# Substitutions in a nanobody against a DUF551 protein

The target, a DUF551 domain-containing protein from an Acidobacteriota bacterium: MDWTSIEDGLPNDGEESVVVGMKSDGSIVQLIGYRENGNWVMEDEAAAAGGVRVLRWTPLSVTRRAG

The starting nanobody: QVQLVESGGGLVQPGGSLRLSCAASGSISDISIVGWYRQAPGKQRELVAHIFGDGFTNYADSVKGRFTISRDNAKNTVYLQMNSLKPEDTAVYYCNERKMERTSSGNYQSDTSASWGQGTQVTVSS

Backbone model:
């Protein structure tokens, strides 16, 4: 899986991605999300509760349209 | 989870360097994340750095550019090279390993059952 660090780039707004991020307790999560107006939005709001600091991302599979 | 032992702490002057070691009792898995954390007296434990099984690293903003996390799979050891040390880096340093587990919703989360060792003391004082 070819990950992109958020320090190297961000996806276009609305493009669903697999994200790896860190919660405030230090735990690591892998979720589905997209960018909207400068923010990450996670599809699973319960898993993202308390906020997620995104570290890296990759677009969803080729069956989803390239942005 | 494997058992991890921290070592390499000590007393150093500001601007100095130390290398911490996190030695594992068994193989560190490709799906694992090994992290260094620190806790100063009266403060909460905080993340310093992570290294993922595929080599991806992440650092707290306060240490970025000064600290480097690395791993030696042959020795089952993760290192934290700390350069340009400051008094505010004074803390007990801990490492742990967490594995990514699939949740019931189909996402993944690192496990929450990490056990902590006794840590290694780092003291930076003029």
């Amino acid at each position: 899986m070819d990950w992109t660090s958020i320090e190297d780039g961000l996806p276009n707004d609305g493009e669903e991605s697999v994200v790896v991020g860190m919660k405030s307790d230090g735990s690591i999560v892998q979720l589905i999300g997209y960018r909207e107006n400068g923010n990450w939005v996670m599809e699973d709001e319960a898993a993202a509760a308390g906020g997620v600091r995104v570290l890296r991302w990759t677009p969803l599979s080729v069956t989803r349209r390239a942005g | 989870q494997v058992q991890l032992v921290e070592s390499g702490g000590g007393l150093v002057q500001p601007g100095g360097s130390l290398r911490l070691s996190c030695a594992a009792s068994g193989s560190i898995s490709d799906i694992s994340i090994v992290g260094w954390y620190r806790q100063a007296p009266g403060k909460q434990r905080e993340l310093v750095a992570h290294i993922f099984g595929d080599g991806f690293t992440n650092y707290a903003d306060s240490v970025k550019g000064r600290f480097t996390i690395s791993r030696d799979n042959a020795k089952n050891t993760v290192y934290l090279q700390m350069n340009s040390l400051k008094p505010e880096d004074t803390a007990v340093y801990y490492c742990n390993e967490r594995k990514m587990e699939r949740t019931s919703s189909g996402n993944y989360q690192s496990d929450t059952s990490a056990s902590w060792g006794q840590g290694t003391q780092v003291t930076v004082s003029s």

The site lies mostly on the target's strands. The nanobody's CDR3 runs along target residues I28 to L31, while CDR2 covers the target's hydrophobic V20, M22 and L55, beside the positively charged R53 and R56. Numbering is sequential along each chain, rather than by an antibody scheme.

Every structure and effect on binding here is computed by a predictive model, not measured. Each variant is compared with the working design, the best so far.

## D54N

What happens when D54 in CDR2 becomes asparagine?

The variant is predicted to bind far worse. D54 forms a salt bridge with target R56, and with asparagine the model finds no reliable pose. The two side chains are similar in shape, which points to the lost charge.

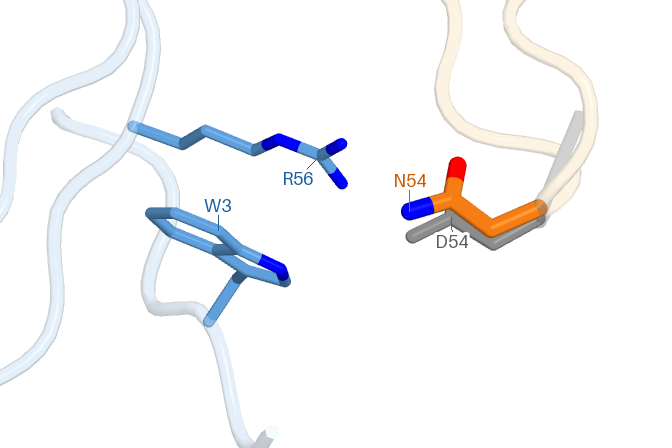
D54N overlaid on the earlier pose near target W3 and R56, with the old side chain gray, the new one orange and target residues blue. In every panel, a dashed line is a polar contact in that particular model; the discussion ignores those that don't recur across predictions.

## F52D and R98T

How does the nanobody fare with F52D in CDR2 and R98T in CDR3?

The calculation strongly disfavors the pair, and the pose becomes uncertain. F52 had rested on target V20 and I28, while R98 only grazed target D25 to S27. Putting a charge against hydrophobic residues is a plausible cause, though neither substitution is isolated.

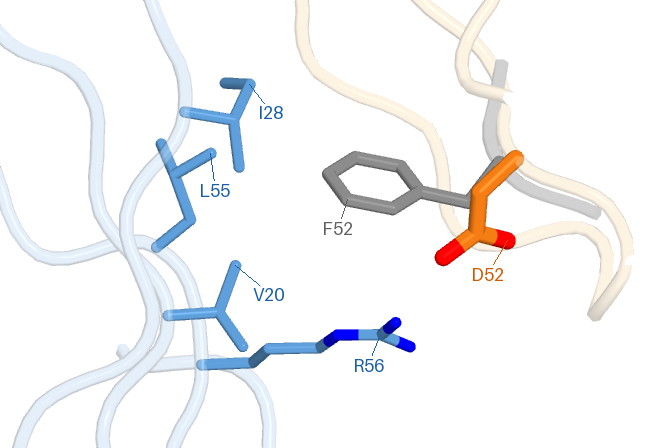
F52D overlaid on the earlier pose, with target V20, I28, L55 and R56.

## N58Y

What does tyrosine do in place of N58 in CDR2?

Predicted binding is about the same, so N58 stays. Tyrosine keeps the contact with target L55, reaches M22 and hydrogen-bonds to R53, yet the added contacts bring no evident gain.

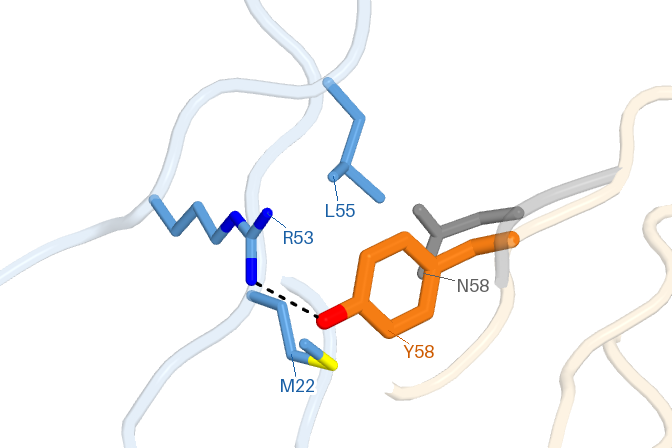
N58Y with target M22, R53 and L55.

## D54Q

How does glutamine compare with the nanobody's D54?

This variant is expected to be a much weaker binder, and it cannot be placed confidently. Like asparagine, glutamine is neutral and cannot form the salt bridge to target R56.

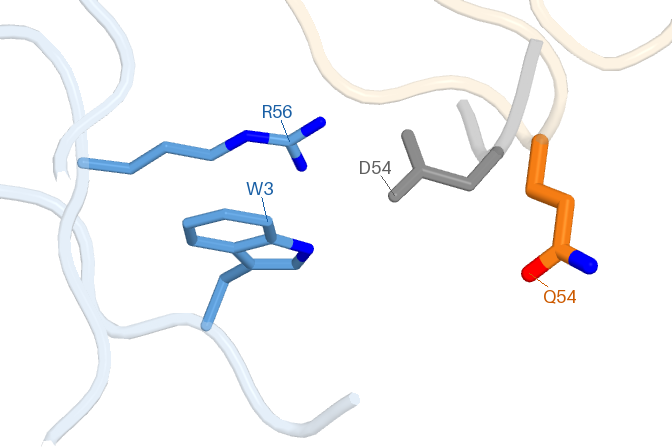
D54Q overlaid on the earlier pose, with target W3 and R56.

## M100R and Q109W

What follows from M100R and Q109W, both in CDR3?

The variant is predicted to bind worse and has no dependable pose. Both original residues touch target V29, and M100 also meets I28. Added charge or bulk may suit this hydrophobic patch poorly, but the two effects cannot be separated.

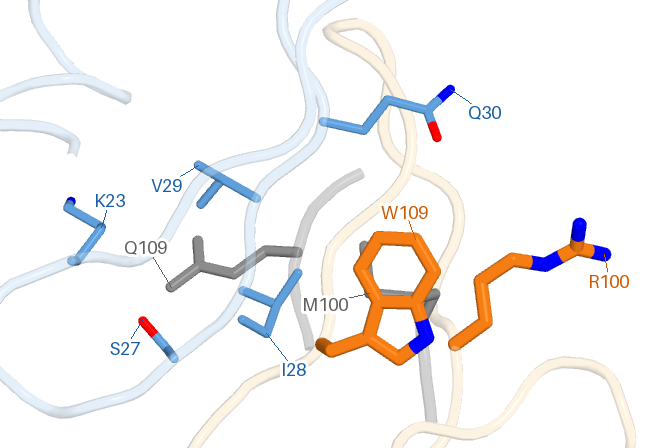
M100R and Q109W overlaid on the earlier pose, with target K23 and S27 to Q30.

## G106N

What if G106 in CDR3 becomes asparagine?

The calculation favors it, and G106N joins the working design. Glycine had no lasting contact, whereas asparagine lies against target I32, and the nanobody's Q109 gains a hydrogen bond to target S27. These gains appear to outweigh the loss of the D61 salt bridge to target R53 and the S105 hydrogen bond to target D44.

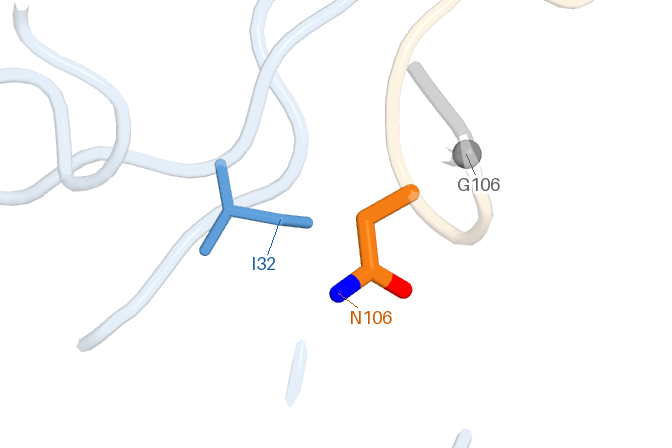
G106N with target I32.

## N58D and T112S

How do N58D in CDR2 and T112S in CDR3 perform together?

The variant is expected to be a stronger binder, and both substitutions are carried forward. D58 still touches target L55 and adds a salt bridge to R53, the arginine that the nanobody's D61 no longer pairs with. Position 112 has no steady contact before or after, so the bridge is the likelier explanation, though it is not tested alone.

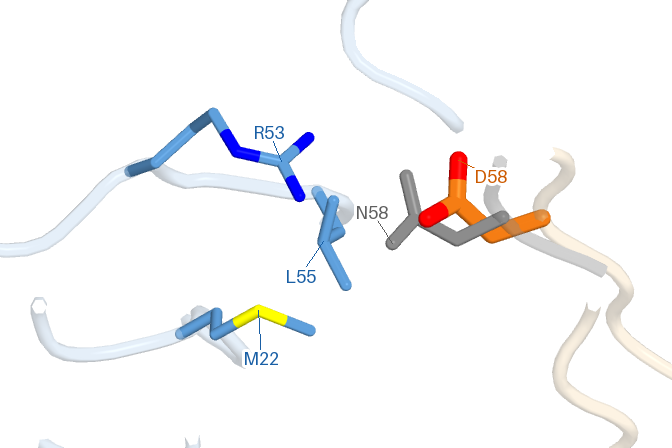
N58D with target M22, R53 and L55.

## F52L

What is the effect of leucine in place of the nanobody's F52?

The variant is predicted to bind worse. In the working design the ring contacts target V20, I28 and R56, while leucine only brushes R56. Hydrophobic character without the ring's reach seems insufficient.

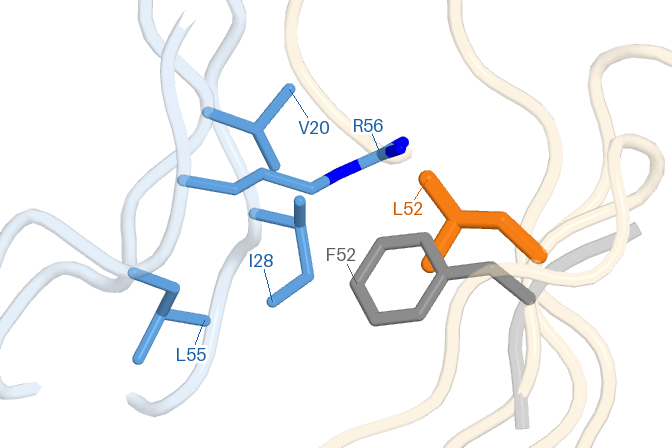
F52L with target V20, I28, L55 and R56.

## F52S

And what if F52 becomes serine?

This is heavily disfavored by the calculation. The small polar side chain loses steady contact with the target, and nearby D54 loses its bridge to target R56, although the nanobody's F56 picks up target W3. The ring at 52 may therefore also support the neighboring salt bridge.

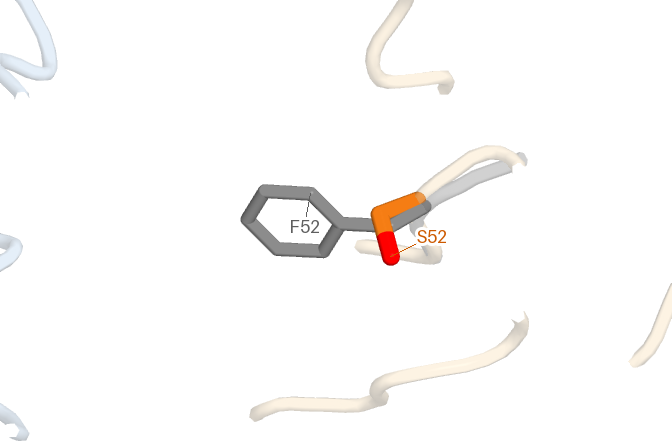
F52S, with the old binder overlaid on the new pose.

## R98V

What comes of replacing R98 in CDR3 with valine?

The variant is predicted to bind better and becomes the working design. Arginine only skimmed target G26 and S27, whereas valine settles against target I28, which the nanobody's F52 no longer touches. A compact hydrophobic side chain probably makes a better neighbor for that isoleucine.

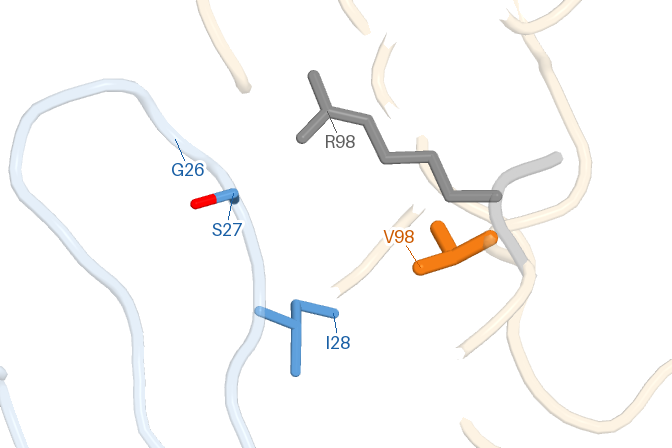
R98V with target G26, S27 and I28.

## N106K and Y108H

How does the design respond to N106K and Y108H in CDR3?

A much weaker binder is expected. The pose shifts: position 106 leaves target I32, and position 108 loses both its packing and its backbone hydrogen bond with target Q30. Nearby, M100 parts from target V29, and N107 from target L31 and D44. New contacts with target M22, S5 and R53 evidently do not compensate, and either substitution could be responsible.

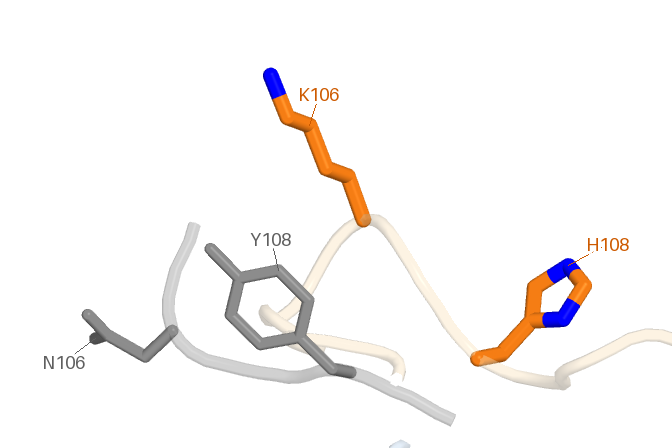
N106K and Y108H, with the old binder overlaid on the new pose.

## S110L

What does leucine do in place of S110 in CDR3?

Predicted binding is far worse, with no trustworthy pose. Serine sits against target I28 and hydrogen-bonds to its backbone through both main chain and side chain. Leucine lacks the hydroxyl and may be too large for so close a pairing.

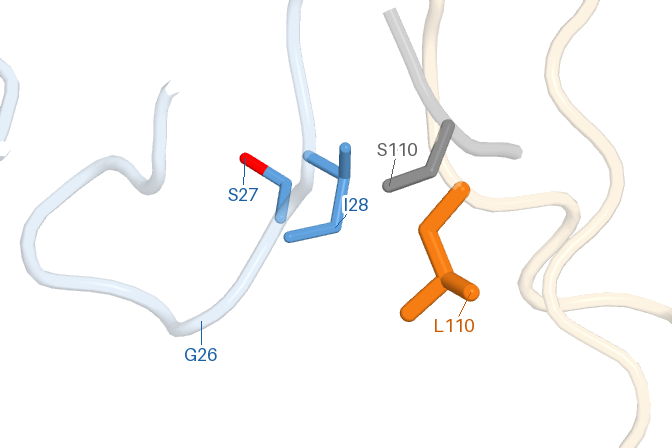
S110L with target G26, S27 and I28.

## H50I

What if H50 in CDR2 becomes isoleucine?

The calculation has no clear preference, and H50 is retained. Both side chains lean on target I28, suggesting that this contact does not require histidine.

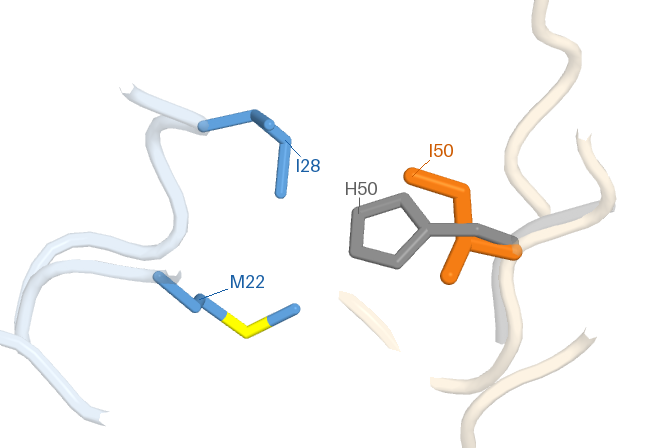
H50I with target M22 and I28.

## D58W and Y108L

Where do D58W in CDR2 and Y108L in CDR3 lead?

The pair is disfavored by the calculation. Tryptophan touches target M22 and L55 but gives up the salt bridge to R53, and the nanobody's Q109 loses its hydrogen bond to target S27. L108 preserves the backbone bond and packing with target Q30, so the lost bridge is a reasonable but unproven cause.

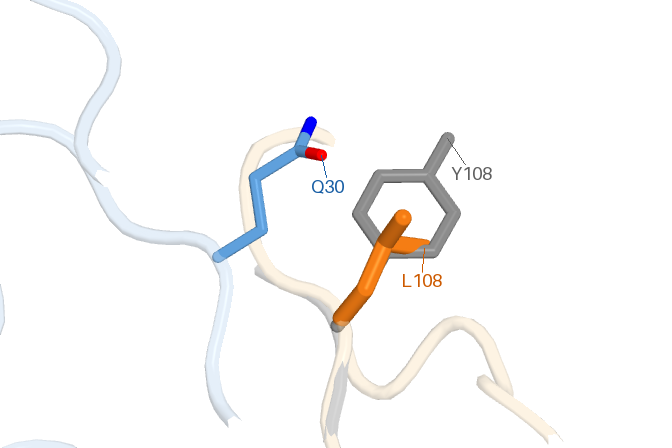
Y108L with target Q30.

## M100W

How does tryptophan compare with M100 in CDR3?

The variant is expected to be a far weaker binder. Tryptophan keeps the contacts with target I28 and V29 and adds Q30, while the nanobody's F52 gains contact with target R56. These contacts do not explain the drop.

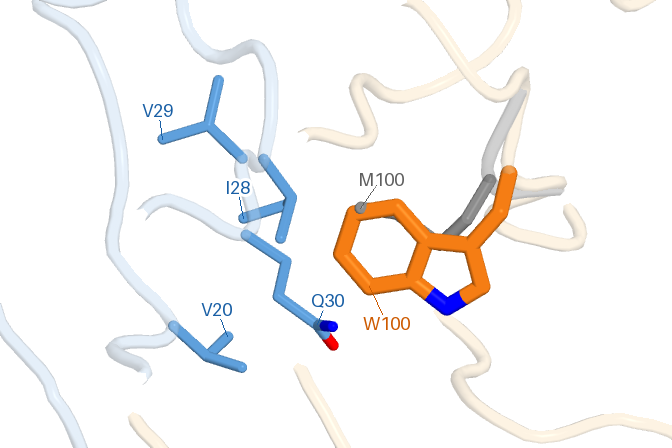
M100W with target V20, I28, V29 and Q30.

## D54T and S110T

What happens when the nanobody's D54 and S110 both become threonine?

The calculation strongly disfavors this variant and cannot place it reliably. T54 lacks the charge that paired with target R56, while T110 keeps a hydroxyl but adds a methyl group beside target I28. Earlier results at 54 suggest the lost charge could suffice, leaving the effect of S110T unknown.

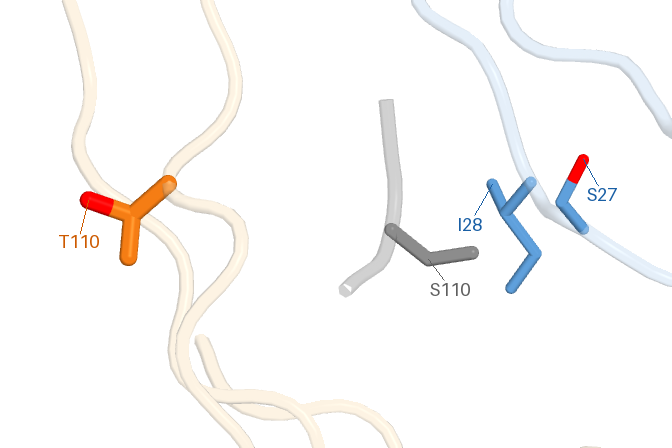
S110T overlaid on the earlier pose, with target S27 and I28.

## F52L with V98 in place

How does F52L fare now that the working design carries V98?

It is predicted to bind far worse. The ring's contact here is with target V20, and with leucine no convincing pose emerges. F52 seems to matter more than its modest contact suggests.

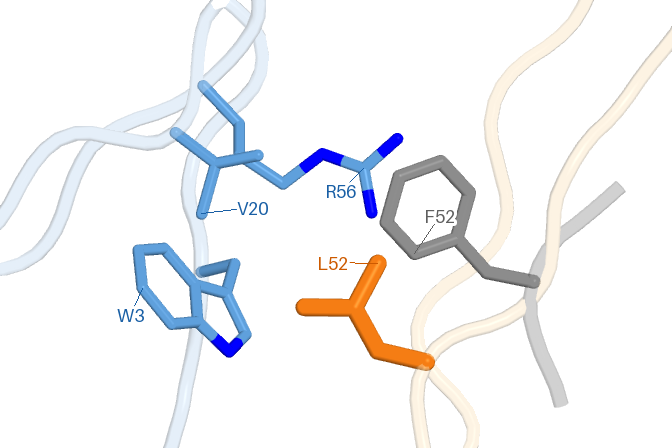
F52L with target W3, V20 and R56.

## The final design

The best design overall carries N58D, R98V, G106N and T112S: QVQLVESGGGLVQPGGSLRLSCAASGSISDISIVGWYRQAPGKQRELVAHIFGDGFTDYADSVKGRFTISRDNAKNTVYLQMNSLKPEDTAVYYCNEVKMERTSSNNYQSDSSASWGQGTQVTVSS

It is predicted to bind far better than the starting nanobody, with moderate confidence in the modelled interface.

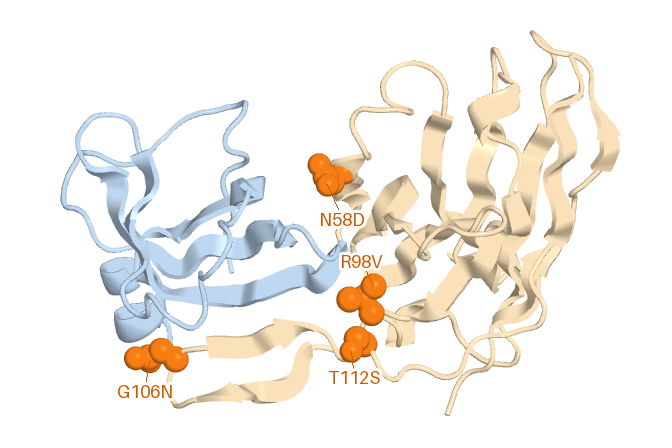
The final complex, with the target pale blue, the nanobody pale orange and the substituted side chains as orange spheres.

## What this target wants from a binder

In CDR2, the predictions favor aspartates at 54 and 58, facing target R56 and R53, and phenylalanine at 52 against target V20. In CDR3, they favor backbone pairing from 108 and 110 to target Q30 and I28, with a small serine at 110. Moderately sized hydrophobic residues, V98 and M100, suit the patch at target I28 and V29, and asparagine at 106 extends the interface to target I32.

The predictions argue against neutralizing 54, shrinking 52, or placing tryptophan at 100 or leucine at 110, while position 50 tolerates isoleucine. Matching charge and size appears to count for more than simply touching more of the target.